Scientist: How does a small helical binder grip a surface that mixes greasy methionines and aromatic rings with charged side chains and exposed backbone? That is the problem at this site on a glutathione S-transferase from Betaproteobacteria.

The target is: MSQPSPVVALTLESTQAVDAPMRLYHHPMSASARRAVMTVLHLGAPVELVEVGNISLPDERAKLLQRNPNGKIPVFEHGDFVLWESYAIMQYLCDLTPGQTLYPATLQARVDVNRWLFWCAQHWSIALGALAWENCMKGMLGMGERDAVVVQRAEVDAVRLGKVLDDHLATRTWLVGEQVTLAEYALAAALGYQEQGRMPLQQFAHLQAWFQRVQALPAWQQTTF

The starting binder is: EIEFSDSQLKLLRKFAKVLKRRLEDGDAGDDDDEAFEYFLSTVIFLFDDFDDDFDFSEEQLENLERLFDPVQEEIKKRLEE

This is the structural model for those sequences.
Amino acid sequence: MSQPSPVVALTLESTQAVDAPMRLYHHPMSASARRAVMTVLHLGAPVELVEVGNISLPDERAKLLQRNPNGKIPVFEHGDFVLWESYAIMQYLCDLTPGQTLYPATLQARVDVNRWLFWCAQHWSIALGALAWENCMKGMLGMGERDAVVVQRAEVDAVRLGKVLDDHLATRTWLVGEQVTLAEYALAAALGYQEQGRMPLQQFAHLQAWFQRVQALPAWQQTTF
Amino acid sequence: EIEFSDSQLKLLRKFAKVLKRRLEDGDAGDDDDEAFEYFLSTVIFLFDDFDDDFDFSEEQLENLERLFDPVQEEIKKRLEE
Repeated sequence: MSQPSPVVALTLESTQAVDAPMRLYHHPMSASARRAVMTVLHLGAPVELVEVGNISLPDERAKLLQRNPNGKIPVFEHGDFVLWESYAIMQYLCDLTPGQTLYPATLQARVDVNRWLFWCAQHWSIALGALAWENCMKGMLGMGERDAVVVQRAEVDAVRLGKVLDDHLATRTWLVGEQVTLAEYALAAALGYQEQGRMPLQQFAHLQAWFQRVQALPAWQQTTF
Repeated sequence: EIEFSDSQLKLLRKFAKVLKRRLEDGDAGDDDDEAFEYFLSTVIFLFDDFDDDFDFSEEQLENLERLFDPVQEEIKKRLEE
């Protein structure tokens, strides 16, 4: 009778203490940072939330660039370890938290969460972000006129992607398995400006019902203004 | 004079709530420079969320400075609500 293969355990590097201080640099209005903040709140993780300053000032921008060469938030610190990309931060926090349910341990459920995260980053957030920018923020900030070509393309993409999501949710409460996962926070954060973007998603009843379920979660409520 | 759409007014209400929180914490005085810096910070992080590679040009920052007074006046109106 053969022995089962050993399970590879995830461990911290030998120089990293589990109880080293953790910080998350964020801003309340950033959807990307909100994803990480909602994860911290859901997990009850001992992370200090630090609102970043005005990065139009050279000194403040330089500090951010030293932490993240892309000059963007969120940025996470665990002792000397510095990590950027909201999805990587979310996954790291889950793997540090015993008993957590946001990031499944079984192979197929875990890669299914990853699939939605990549789908969100590569498709969903790009289309919805373009709509929020062109239909609301660009004009409010005096940054130019609405670009109808960009809007038309983003609307086509949003409808196509929205149908994929709506069909998936037709028989499901949550995106992956029977519980809230990182996929909920990733995809739902892009919908935070749904009204401002005039996003063409209202015809998708299952998607809208799912979004209302996410909005009822404490982590969403605690990050709402 | 700038006219804001309904969706823009709702976004300005979000700005007002965040600014109100900072003022109530007593960390900043009633300093117009701090209010402008907070407005810039908010704009930069909103913009950064929706444009992968864009840094504000010097011209765009100057444009935001010219528009700040009307935006600030609308934010103040929303704080009263």

Colleague: Every structure and every change in binding here is computed by a model, not measured. Each round is compared with the baseline, the best design so far. Mutated residues are the binder's, and the partners they touch are the target's.

Scientist: We begin with Lys17 to Leu, Arg22 to Glu, Val43 to Leu and Leu46 to Glu. Lys17 touches Phe225, Arg22 pairs with Glu51, Val43 meets Leu141, and Leu46 lies against Met29, Met137 and Tyr193.

Colleague: The set is predicted to impair binding severely, and no reliable pose emerges. Burying a carboxylate among methionines and facing Glu51 with another acid are both plausible causes.

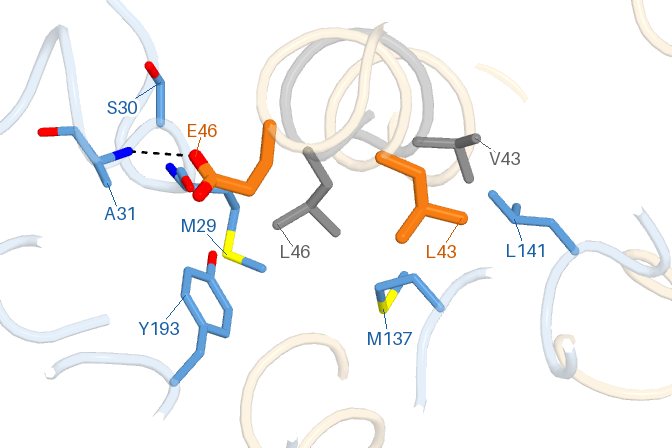
Binder mutations Leu46 to Glu and Val43 to Leu near Met29, Met137 and Leu141, with old side chains gray, new ones orange and target residues blue. These views use one predicted model apiece and draw its polar contacts as dashes; the text counts only contacts that most of the models share.

Scientist: What about Phe47 to Ile? That helix 2 ring rests on Trp133.

Colleague: It is computed to be favorable and becomes the baseline. Ile47 keeps Trp133 and adds Met143, so a compact, branched hydrocarbon may fit between them better.

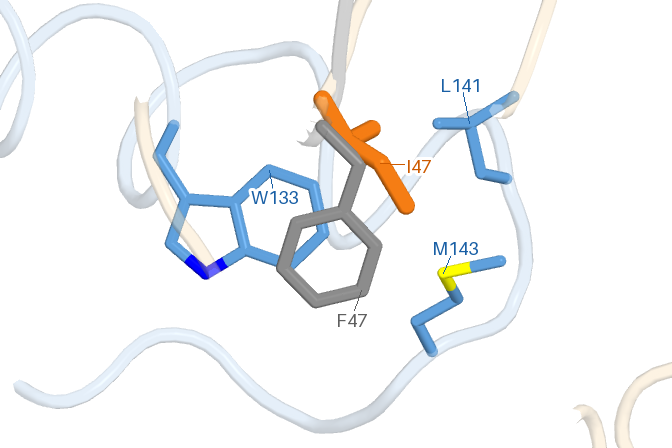
Phe47 to Ile, beside the target's Trp133, Leu141 and Met143.

Scientist: Now Phe45 to Ile with Asn63 to His. Phe45 contacts the target's His27, Val52, Ile55, Leu64 and Ile73, while Asn63, in helix 3, hydrogen-bonds to the Gly142 backbone.

Colleague: The pair is expected to help, and both carry forward. Ile45 retains those partners except Leu64. His63 bonds to the backbone of Met140 as well as Gly142 and leans on Leu141. That fuller grip may matter, but either mutation could be responsible.

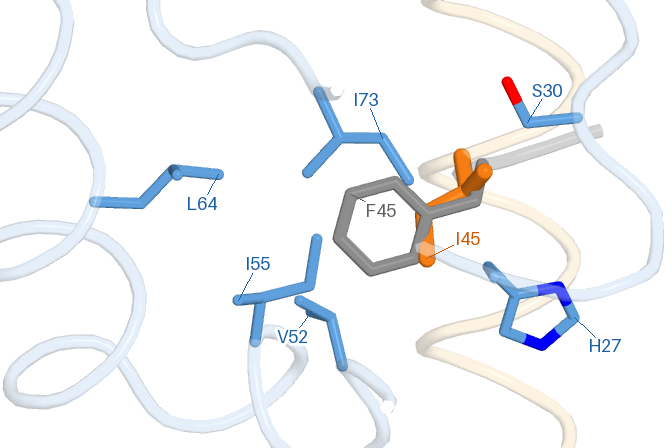
Phe45 to Ile, among the target's His27, Val52, Ile55 and Ile73.

Scientist: And Asp49 to Leu? The aspartate hydrogen-bonds to Ser30, Ser32 and the backbone of Ala31 and Ser32.

Colleague: That is predicted to impair binding. Leu49 finds no lasting partner. Hydroxyls and backbone amides suit a carboxylate, and leucine probably leaves them unsatisfied.

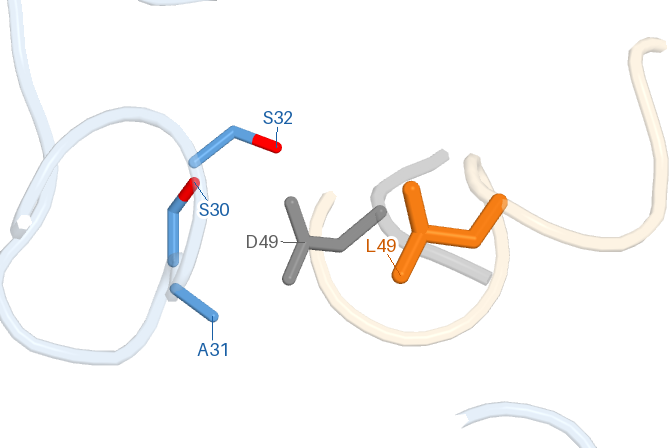
Asp49 to Leu, next to the target's Ser30, Ala31 and Ser32.

Scientist: Take Ser7 to Asp, Phe15 to Met, Val43 to Ala and Asp48 to Gly. Ser7 touches Gln196, Phe15 spans Met29 and Met140, Val43 meets Leu141, and Asp48 pairs with Arg61 beside Lys72.

Colleague: Together they are computed to be strongly unfavorable. Asp7 gains a salt bridge to Arg198, but Met15 loses Met140, Ala43 hardly reaches Leu141, and Gly48 has only a backbone bond to Lys72. Thinner hydrophobic packing may outweigh the new charge pair.

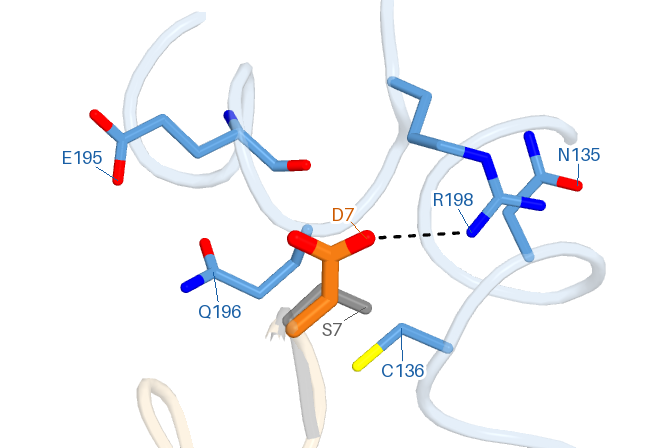
Ser7 to Asp, near the target's Gln196 and Arg198.

Scientist: How does Lys10 to Tyr fare? This helix 1 lysine forms a salt bridge with Glu195.

Colleague: It is expected to hurt badly. Tyr10 lies against Tyr193 and Gln196 without engaging Glu195, and the binder's Gln8 loses its bond to the Cys136 backbone. The bulky ring may unsettle this end of the helix.

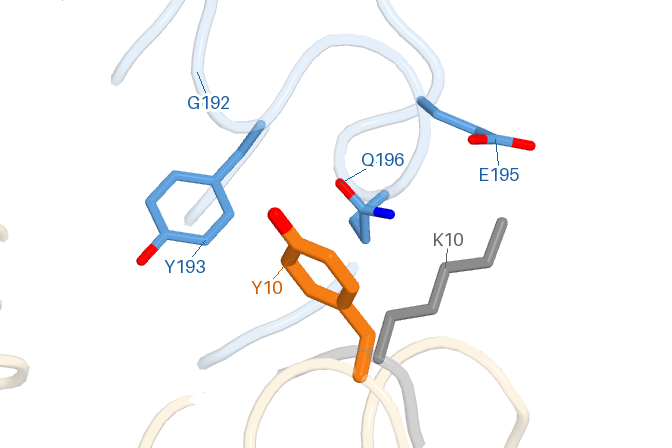
Lys10 to Tyr, by the target's Tyr193, Glu195 and Gln196.

Scientist: Suppose Leu67, which touches Met140 from helix 3, goes to Met.

Colleague: Predicted binding is essentially unchanged, so leucine stays. Met67 reaches Leu141 too, but contacts slip elsewhere, perhaps canceling any gain.

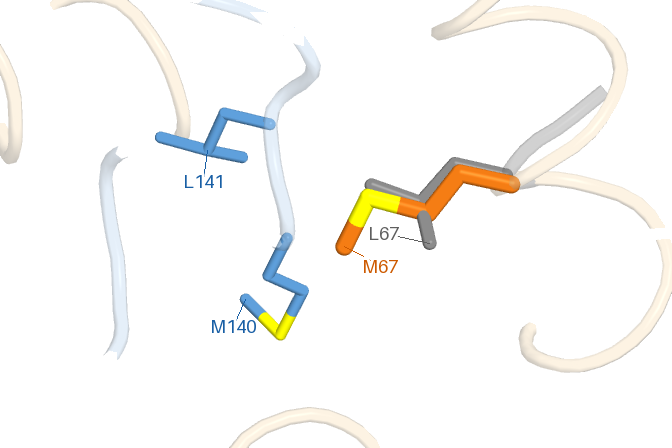
Leu67 to Met, with the target's Met140 and Leu141.

Scientist: Consider Phe15 to Leu, Val18 to Ala, Ile45 to Arg and Leu67 to Val. Phe15 covers Met29 and Met140, Val18 meets Pro28, Met29 and Phe225, Ile45 sits among His27, Val52, Ile55 and Ile73, and Leu67 touches Met140.

Colleague: This is computed to be highly unfavorable, with no trustworthy pose. Arginine would bring charge into a largely nonpolar pocket while the other side chains shrink, though the blame can't be divided.

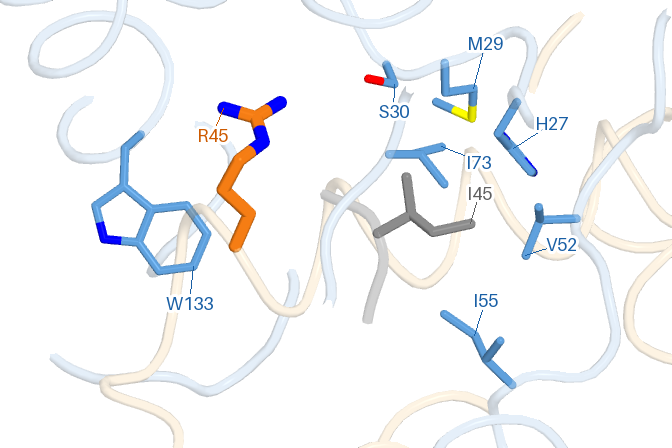
Ile45 to Arg, with the variant laid onto the earlier pose near the target's His27, Val52, Ile55 and Ile73.

Scientist: What of Gln8 to Asn, Leu11 to Ile, Leu40 to Phe and Asp48 to Trp? Gln8 bonds to the Cys136 backbone, Leu11 contacts Cys136, Met137 and Met140, Leu40 touches Ser56, and Asp48 pairs with Arg61.

Colleague: They are predicted to impair binding greatly, and the placement is too uncertain to read contacts. Asparagine might fall short of the backbone, or the new rings might crowd helix 2.

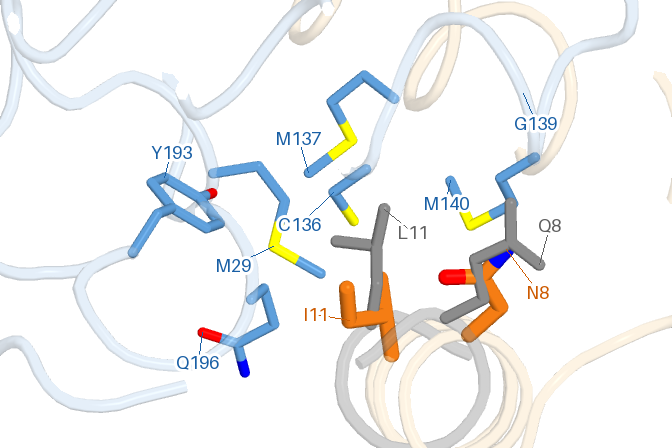
Leu11 to Ile and Gln8 to Asn, near the target's Cys136, Met137 and Met140.

Scientist: Then Gln8 to Leu, Lys14 to Trp, Lys17 to Glu and Thr42 to Tyr. Gln8 has that backbone bond, Lys14 lies along Met29, Tyr193 and Phe225, Lys17 touches Phe225, and Thr42 bonds to His27.

Colleague: Expect these to hurt considerably. The pose shifts: Tyr42 bonds to Glu51 instead, Leu8 lacks the backbone bond, Trp14 misses Tyr193, and Glu17 comes away. The larger rings may displace the binder.

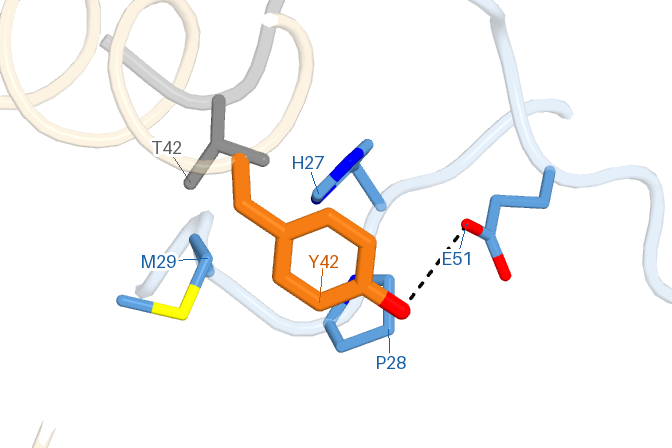
Thr42 to Tyr, beside the target's His27, Pro28, Met29 and Glu51.

Scientist: How about Lys10 to Gln, Glu37 to Ser, Tyr38 to Gln and Asp52 to Gln? Lys10 pairs with Glu195, Glu37 touches Leu57 and bonds through its backbone to Ser56, Tyr38 bonds to His27 and Glu51, and Asp52 grazes Trp133.

Colleague: The combination is predicted to improve binding and becomes the baseline. Gln10 hydrogen-bonds to Glu195 and Gln196, Ser37 adds a side-chain bond to Ser56, and Gln52 settles on Trp133, although Gln38 only brushes Gly53 and Asn54. No single mutation can be credited, but position 10 apparently can do without a charge, so tyrosine's trouble was probably more than the lost salt bridge.

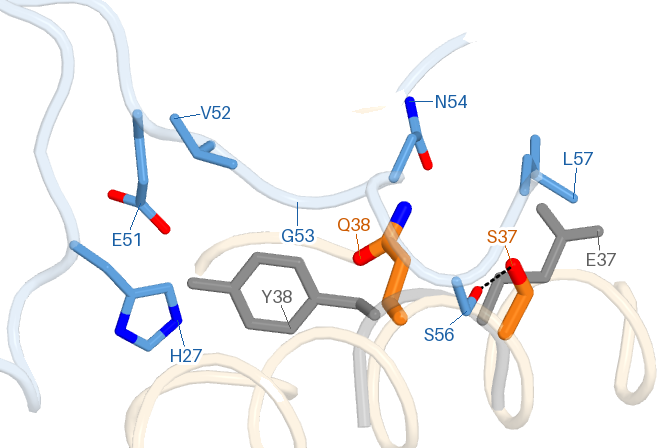
Tyr38 to Gln and Glu37 to Ser, near the target's His27, Glu51, Asn54 and Ser56.

Scientist: Next come Leu40 to Asn, Ile45 to Leu, Asp51 to Glu and Leu64 to Phe. Leu40 touches Ser56, Ile45 occupies its pocket, Asp51 pairs with Lys72, and Leu64 meets Leu141.

Colleague: The computed effect is very unfavorable. Leu45 and the binder's Glu51 keep the same partners, while Asn40 and Phe64 scarcely touch theirs. Looser packing may contribute, but the contacts don't explain so large a drop.

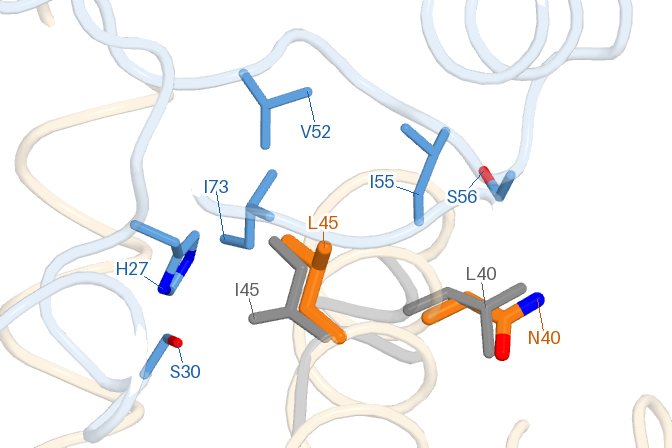
Ile45 to Leu and Leu40 to Asn, with the target's Val52, Ile55, Ser56 and Ile73.

Scientist: And Leu11 to Lys alone? The leucine nestles against Cys136, Met137 and Met140.

Colleague: It is predicted to impair binding sharply. Lys11 leaves that patch and just skims Met29, while the binder's Phe4, Gln8 and Gln10 lose contacts. The cost of burying a charge likely pulls helix 1 from its seat.

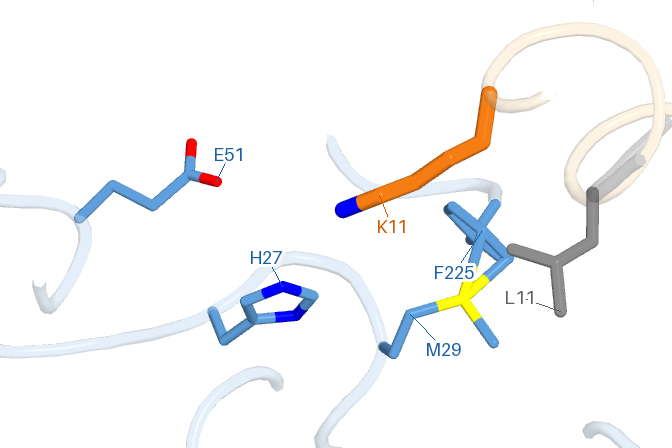
Leu11 to Lys, with the old binder laid onto the new pose near the target's His27, Met29, Glu51 and Phe225.

Scientist: What happens with Leu12 to Ile, Phe15 to Met, Leu46 to Phe and Asp48 to Gln? Leu12 touches Met140, Phe15 meets Met29 and Met140, Leu46 contacts Met29 and Met137, and Asp48 pairs with Arg61.

Colleague: They are expected neither to help nor to hurt, so the baseline stands. Ile12 and Met15 make only faint contact, whereas Phe46 adds Tyr193 and Gln48 bonds to the Gly71 backbone. Gains and losses may balance.

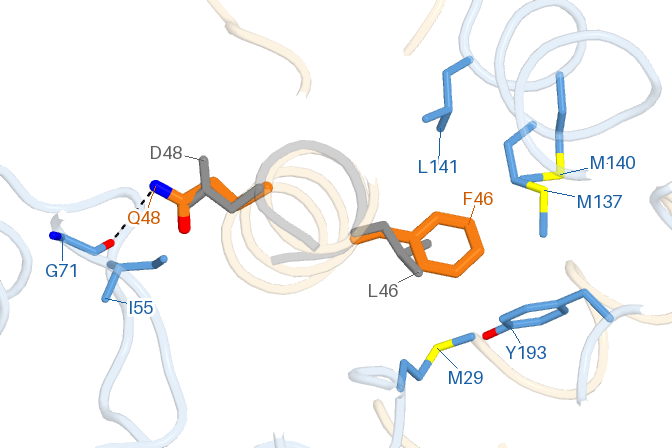
Leu46 to Phe and Asp48 to Gln, near the target's Met29, Gly71, Met137 and Tyr193.

Scientist: Take Ser37 to Arg, Val43 to Phe, Asp48 to Asn and Gln52 to Val. Their present partners are Ser56, Leu141, Arg61 with Lys72, and Trp133, respectively.

Colleague: This group is expected to hurt a great deal. Asn48 switches to the Gly71 backbone, the others keep their partners, and some helix 1 contacts fade. Phe43 might be too bulky, but the contacts leave the cause unclear.

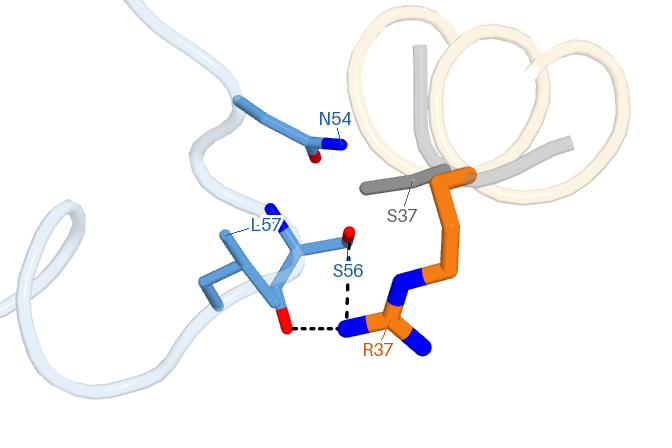
Ser37 to Arg, by the target's Asn54, Ser56 and Leu57.

Scientist: Now Leu11 to Val, Lys20 to Leu, Asp25 to Glu and Ile75 to Val. Only Leu11 has steady target contacts, with Cys136, Met137 and Met140.

Colleague: These are computed to be favorable, giving a new baseline. Val11 keeps the methionines, the other mutated residues remain off the interface, and the binder's Lys14 and Thr42 regain Met29. A smaller hydrophobe may seat helix 1 better, though the distant mutations could also contribute.

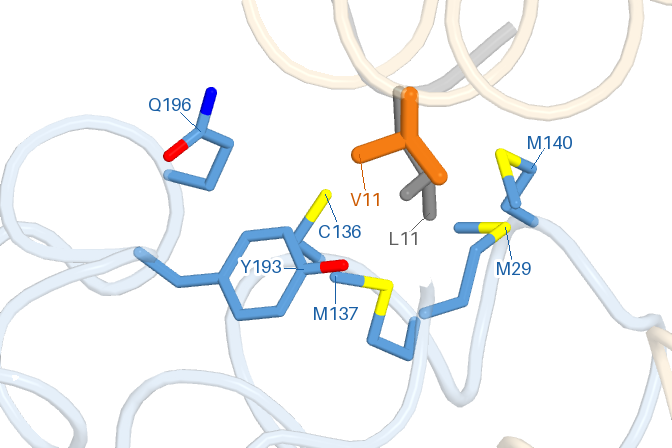
Leu11 to Val, beside the target's Cys136, Met137 and Met140.

Scientist: What about Asp48 to Gly with Glu62 to Ala? Asp48 pairs with Arg61 and touches Lys72, while Glu62 has no regular partner.

Colleague: The predicted effect is about neutral, so neither is kept. Gly48 merely grazes Lys72, and Ala62 stays clear of the target. The Arg61 salt bridge seems dispensable, perhaps because water competes for it.

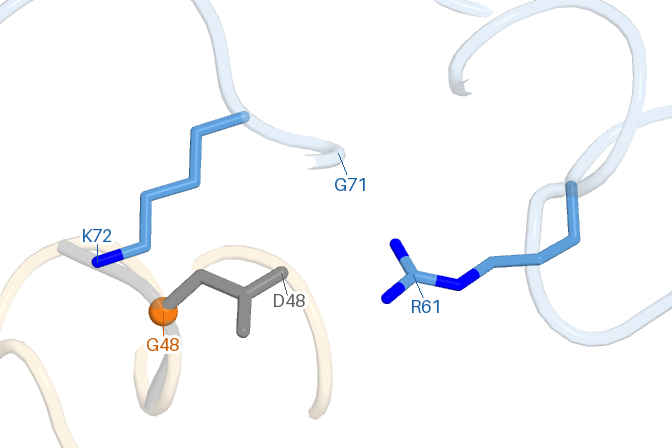
Asp48 to Gly, near the target's Arg61, Gly71 and Lys72.

Scientist: Which design comes out best overall?

Colleague: The baseline that introduces Val11. It has a confidently modelled interface and is predicted to bind far better than the start.

Its sequence is: EIEFSDSQLQVLRKFAKVLLRRLEEGDAGDDDDEAFSQFLSTVIILIDDFDQDFDFSEEQLEHLERLFDPVQEEVKKRLEE

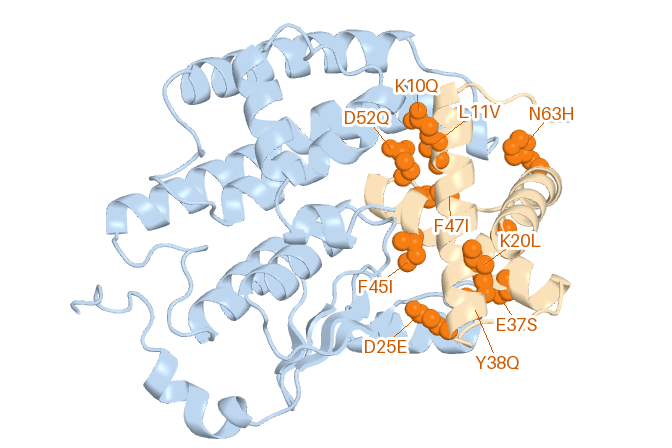
The final complex, with the target pale blue, the binder pale orange and side chains that differ from the start as orange spheres.

Scientist: So what does this target want from a binder?

Colleague: The predictions favor compact hydrophobes: binder position 11 against Met137 and Met140, 45 against Ile55 and Ile73, and 47 between Trp133 and Met143. Phe15, Val43, Leu46 and Phe50 fill out that nonpolar face. Around it they favor fitted hydrogen bonds, from Asp49 to the Ser30 to Ser32 stretch, Gln10 to Glu195, Ser37 to Ser56 and His63 to the Met140 and Gly142 backbone, while position 48 looks tolerant.

The clearest things to avoid are lysine at 11, tyrosine at 10 and leucine at 49. Charges at 45 or 46 and bulky rings at 42 or 43 also look risky, though that evidence comes only from combined mutations.